The starting design is an antibody Fv directed at an RNA polymerase alpha subunit C-terminal domain-containing protein from Macrococcus.

Target: MKLEHVSNTLLKQVNKMELPKISKPALRALGSINVKTLEDVTKYSEAELLALHGFGPKAIRILKEVMEEQGLKFKEE

Starting design: VH: QVQLQQSGAELVKPGASVKLSCKASGYTFTSVIMYWVKQRPGQGLEWIGEINPDNGNTNFNEKFKSKATLTVDKSSSTAYMQLSSLTSEDSAVYYCTRGKLGRYWGQGTLVTVSA VL: DIQMTQSPASLSVSVGETVTITCRASENVDDSVAWYQQKQGKSPQLLVYAAANLADGVPSRFSGSGSGTQYSLKINSLQSEDFGSYYCQHKLNGIRTFGGGTKLEIK

Here is the predicted structure of the unmutated complex.
Amino acid sequence: MKLEHVSNTLLKQVNKMELPKISKPALRALGSINVKTLEDVTKYSEAELLALHGFGPKAIRILKEVMEEQGLKFKEE
Amino acid sequence: QVQLQQSGAELVKPGASVKLSCKASGYTFTSVIMYWVKQRPGQGLEWIGEINPDNGNTNFNEKFKSKATLTVDKSSSTAYMQLSSLTSEDSAVYYCTRGKLGRYWGQGTLVTVSA
Amino acid sequence: DIQMTQSPASLSVSVGETVTITCRASENVDDSVAWYQQKQGKSPQLLVYAAANLADGVPSRFSGSGSGTQYSLKINSLQSEDFGSYYCQHKLNGIRTFGGGTKLEIK
Repeated sequence: MKLEHVSNTLLKQVNKMELPKISKPALRALGSINVKTLEDVTKYSEAELLALHGFGPKAIRILKEVMEEQGLKFKEE
Repeated sequence: QVQLQQSGAELVKPGASVKLSCKASGYTFTSVIMYWVKQRPGQGLEWIGEINPDNGNTNFNEKFKSKATLTVDKSSSTAYMQLSSLTSEDSAVYYCTRGKLGRYWGQGTLVTVSA
Repeated sequence: DIQMTQSPASLSVSVGETVTITCRASENVDDSVAWYQQKQGKSPQLLVYAAANLADGVPSRFSGSGSGTQYSLKINSLQSEDFGSYYCQHKLNGIRTFGGGTKLEIK
């Protein structure tokens, strides 16, 4: 087995799934519902995220851009 | 890997129309917005408009609303832009780019409008 | 319409220098700003999105900053492959407007 190959694959997945740079309040809001990666964001709808204290239109706009890039979608309303 | 392959250079006469293509591969064509950008020789970039390949909905820079028509062919994963009533002002390189982020661009198509 | 005023229009600099390119929006664009690099004869390549997020694969010597109406792209320790043209772009409210560009040339 190629240990280096597996390691590189895991690192690439983590980097692609990292949350983008958003405000500290928005990061705290996502933390409060245990959202730590872009994949975790798919468990929630846009409306559910916008309802969080500290999470607003700027943060959702940034998430939309990077989610689309990774082929990820928010949960349906 | 995402690729956008654009059609070849065009030499056209004033008053004519031209239809440019952008063939997408390496992703689900219908899930990502396609954008078109103009660059005149020695000048900067101008956004023309966008098309949602899933439903065909478009949004345009007002400057290009009567100049450009955007369409898609889902079966071939190809986006098209038709430019009408060509003038020398339309001589430019035209790019397609996919996604709100702006990471992936086609190689560009040179359109030259010459009498 | 929101205008993007980019400066300088051109720079002549040496490898190893630090460069700052600025972009002023005529109205608040709420960090909806991207930066692109375009090498001669090539398509644009994304460097920065949402004012300060570095795109994947872009060297850490590039950084974006700013808020409101004032935005900057900084290139530390310029490398030979960094010469080319740079463009800012706002993307607020579904409208996309590019700055006029900055041509970065070898001194």

Positions are numbered sequentially along each chain. All structures and binding effects described here are predicted by computation, not measured.

The Fv sits along a helical stretch of the target. Heavy CDR-H1 and CDR-H3 meet target E65, E68 and E69, while the light chain covers K58, R61, I62 and V66, shares E65 and reaches the loop residue K21.

## Heavy positions 31 and 32

The first mutant combines S to D at position 31 with V to I at position 32, in CDR-H1. S31 grazes target E68, and V32 rests against it. Predicted affinity increases, and this becomes the parent sequence. I32 keeps the packing, and D31 lies marginally against E68 and K73. A fuller hydrophobic side chain or an acid near K73 may help, but their effects cannot be separated.

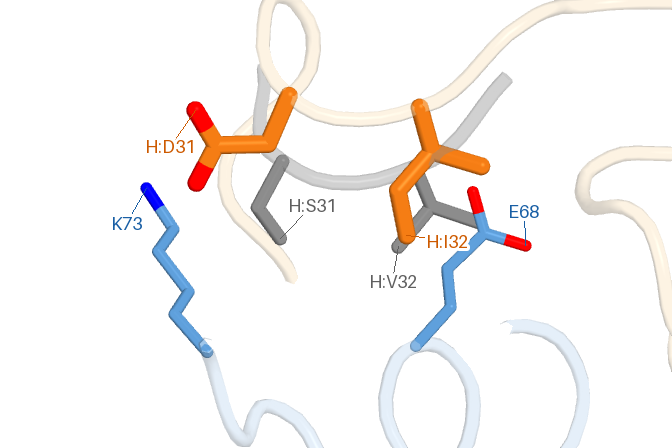
Heavy S31D and V32I beside target E68 and K73, with old side chains gray, new ones orange and target residues blue. Only one of the repeated predictions is pictured each time, with dashes for its possible hydrogen bonds; a bond that most other predictions lack is treated as absent in the text.

## Heavy positions 31 and 98

D to Q at position 31 accompanies R to N at position 98, in CDR-H3. In this parent, D31 skims target E68 and K73, and R98 only brushes E69. Predicted binding is much weaker, and no reliable pose emerges. Each replacement removes a charge near an opposite one, so either could be responsible.

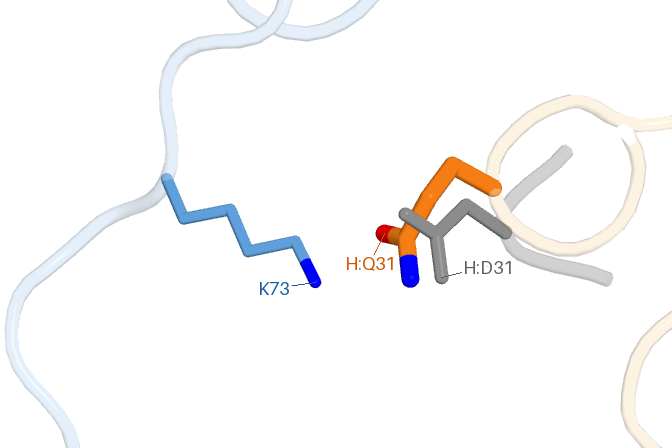
Heavy D31Q, laid onto the earlier design's pose, with target K73.

## Light position 91

K91 in CDR-L3 forms a salt bridge with target E65. With K to N at position 91, predicted affinity decreases sharply. N91 scarcely reaches E65, and heavy K100 also loses its bridge to E68. A short, neutral amide apparently cannot stand in for lysine.

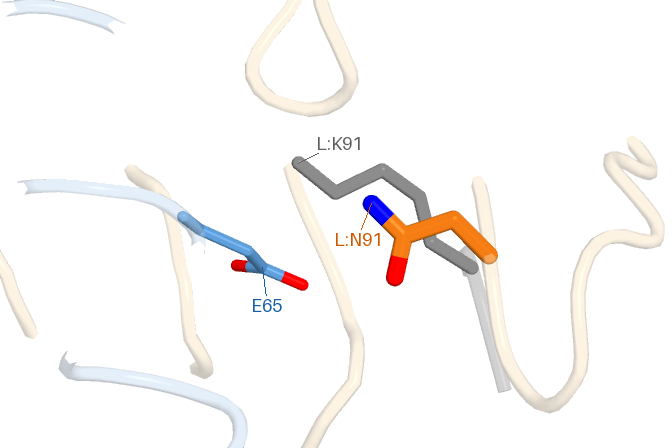
Light K91N with target E65.

## Light position 49

The replacement Y to P at position 49 alters a framework residue lying against target V66. This mutant is expected to be a far weaker binder, and its placement is uncertain. Proline removes the aromatic cover over V66 and may also distort the backbone leading into CDR-L2.

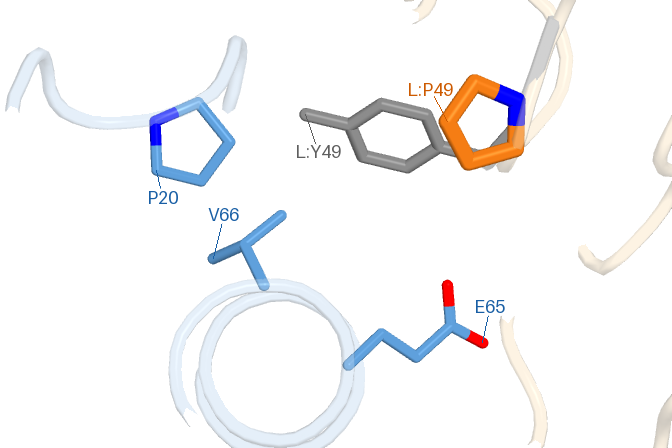
Light Y49P, laid onto the earlier design's pose, with target P20, E65 and V66.

## Light position 32

S32 in CDR-L1 makes only glancing contact with target R61 in the parent sequence. After S to T at position 32, predicted binding is much weaker. T32 presses against R61, while heavy L101 gains contact with E65 and heavy Y104 leaves E69. The branched side chain may crowd this spot and shift the interface.

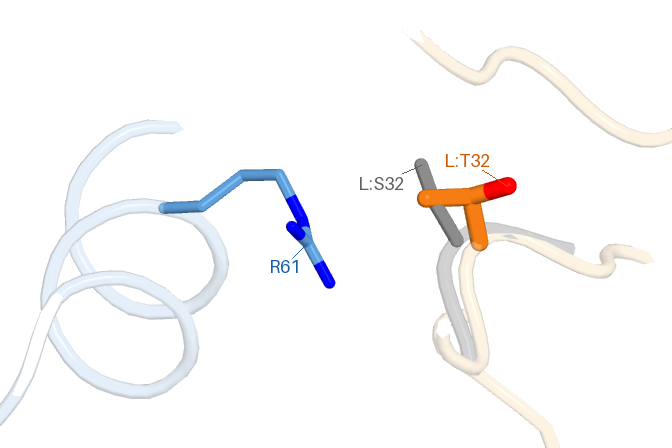
Light S32T with target R61.

## Alanine at light position 32

The same serine, at the margin of target R61, undergoes S to A at position 32. Predicted affinity increases, and the replacement is carried forward. A32 nestles against R61 with no contacts changing elsewhere. Since threonine also contacts R61, the advantage probably lies in a small, nonpolar side chain that fits without crowding.

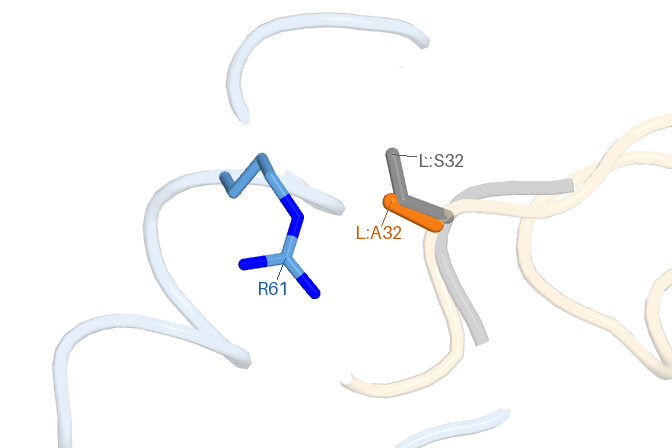
Light S32A with target R61.

## Light position 92

L92 in CDR-L3 lightly touches target R61. With L to F at position 92, predicted binding is essentially unchanged, and the parent sequence is kept. F92 remains just as peripheral, which may explain why the ring is tolerated, although heavy K100 gains contact with K64.

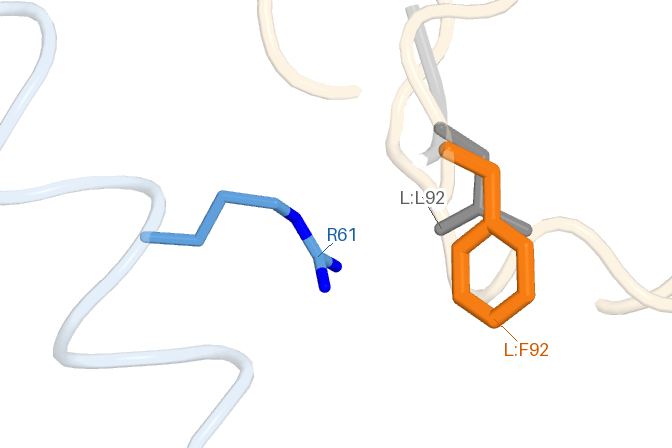
Light L92F with target R61.

## Heavy position 100 and light position 56

This mutant pairs heavy K to E at position 100 with light D to E at position 56. K100 lies against target E65 and E68, holding the latter by a salt bridge and a backbone hydrogen bond, while D56 in CDR-L2 contacts K16. Predicted affinity decreases steeply, leaving no dependable pose. Charge reversal beside glutamates is the likelier cause, though the milder light replacement is not tested alone.

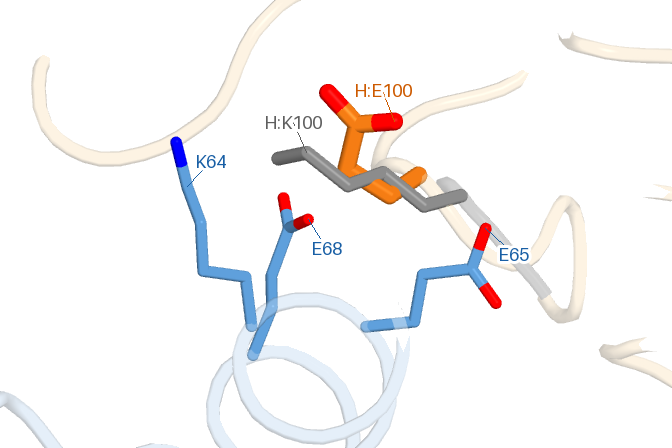
Heavy K100E with target K64, E65 and E68.

## Light position 30

D30 in CDR-L1 holds target R61 through a salt bridge and a backbone hydrogen bond. The mutant with D to Y at position 30 is expected to be a much weaker binder. It cannot be placed with confidence, plausibly because a bulky, neutral ring replaces the arginine's charge partner.

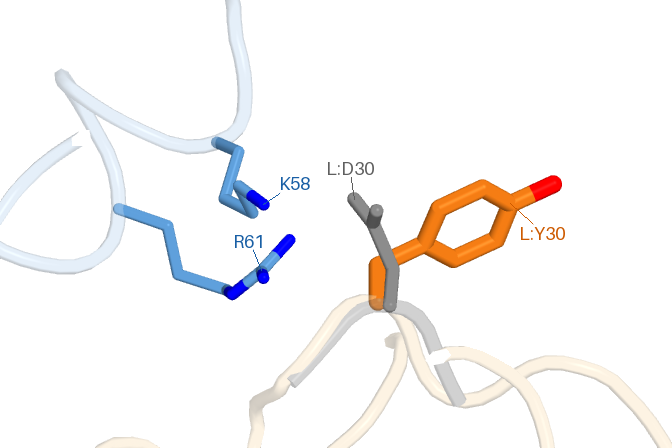
Light D30Y, laid onto the earlier design's pose, with target K58 and R61.

## Light position 52

The replacement A to D at position 52 affects a CDR-L2 residue on the fringe of target K21. Predicted binding is stronger, giving a new parent sequence. D52 still only grazes K21, and heavy Y104 loses contact with E69, so the contacts do not explain the gain. Longer-range attraction to the lysine is one possibility.

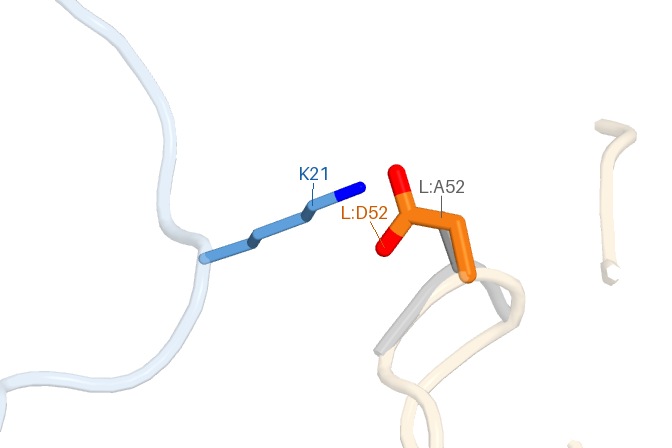
Light A52D with target K21.

## Light position 31

D31 in CDR-L1 lies against target K58 and forms a salt bridge with it. On making D to N at position 31, predicted affinity decreases greatly, and no trustworthy pose remains. Asparagine nearly matches aspartate in shape, which suggests that the charge is what matters.

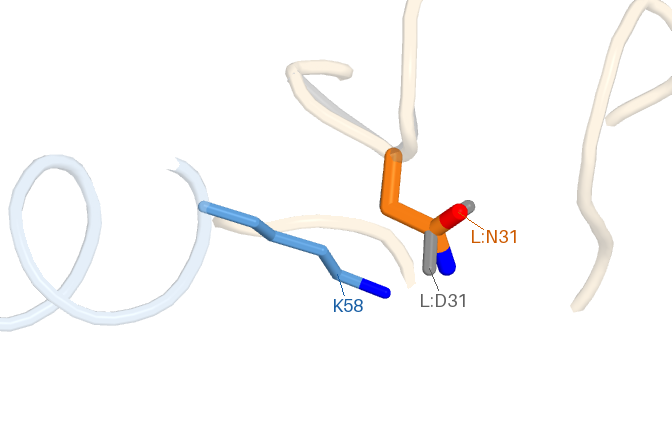
Light D31N, laid onto the earlier design's pose, with target K58.

## Heavy position 33 and light position 53

Heavy I to T at position 33 is combined with light N to S at position 53. I33 brushes target E68, whereas N53 rests on K21 and hydrogen bonds to its backbone. Predicted binding is weaker. T33 makes a backbone hydrogen bond with E68 and light D52 now bridges to K21, but S53 hardly reaches that lysine and light D30 slips off K58. Losing the asparagine's grip may outweigh the gains, although neither replacement is isolated.

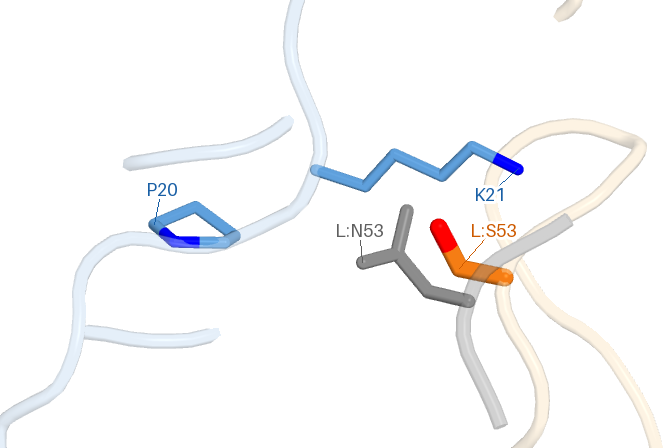
Light N53S with target P20 and K21.

## Heavy position 98

In the current parent sequence, R98 forms a salt bridge with target E69. R to Y at position 98 yields a mutant expected to be a weaker binder. Y98 finds no stable contact, and heavy R103 takes over the bridge, apparently without fully compensating. Like the earlier mutant containing N98, this is consistent with a preference for positive charge here.

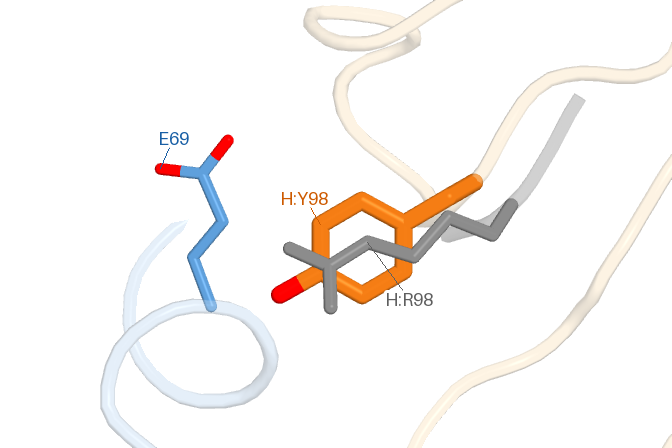
Heavy R98Y with target E69.

## Heavy position 99

G99 in CDR-H3 skirts target E68 and E69. With G to S at position 99, predicted affinity decreases. S99 hydrogen bonds to E69 and heavy Y104 regains contact there, so the contacts offer no explanation. The loop may need glycine's backbone freedom.

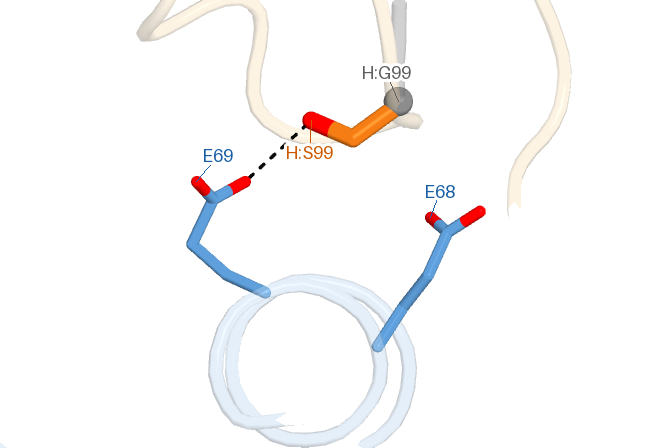
Heavy G99S with target E68 and E69.

## Glycine at light position 91

K to G at position 91 removes the side chain that bridges to target E65. Predicted binding is far weaker. G91 has no lasting contact, and a new bridge from heavy D31 to K73 does not rescue the mutant. As with asparagine, heavy K100 loses its bridge to E68, suggesting that K91 also steadies the neighbouring interface.

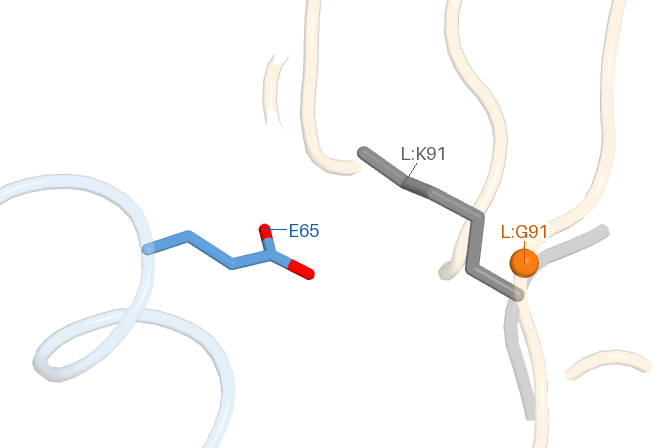
Light K91G with target E65.

## What the target wants

The best design carries heavy D31 and I32 with light A32 and D52. It has a confidently modelled interface and is expected to be a much stronger binder than the starting design.

Final design: VH: QVQLQQSGAELVKPGASVKLSCKASGYTFTDIIMYWVKQRPGQGLEWIGEINPDNGNTNFNEKFKSKATLTVDKSSSTAYMQLSSLTSEDSAVYYCTRGKLGRYWGQGTLVTVSA VL: DIQMTQSPASLSVSVGETVTITCRASENVDDAVAWYQQKQGKSPQLLVYAADNLADGVPSRFSGSGSGTQYSLKINSLQSEDFGSYYCQHKLNGIRTFGGGTKLEIK

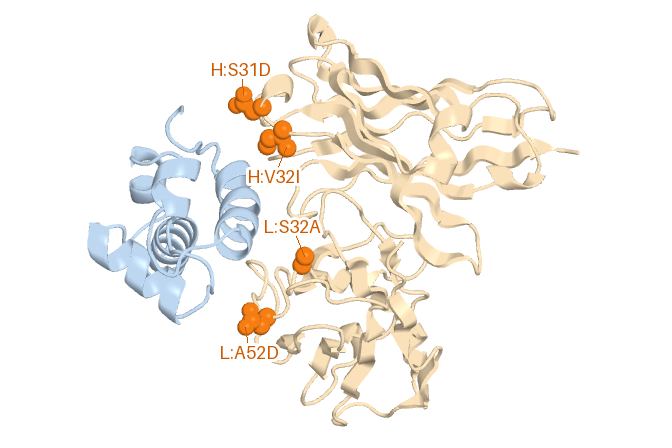
The final complex, with the target pale blue, the binder pale orange and side chains that differ from the start as orange spheres.

The predictions favor matching charges along the target helix: acidic light D30 and D31 facing R61 and K58, and basic light K91, heavy K100 and heavy R98 facing E65, E68 and E69. Around these, they favor aromatic light Y49 over V66, small light A32 against R61, and an acid at light 52 near K21. Heavy D31 and I32 are supported only as a pair, and the case for heavy K100 and light N53 also rests on double mutants. Light 92 accepts leucine or phenylalanine.

The predictions disfavor neutralizing or reversing the paired charges, branching at light 32, proline at light 49 and serine in place of heavy G99. An added contact does not by itself mean stronger predicted binding.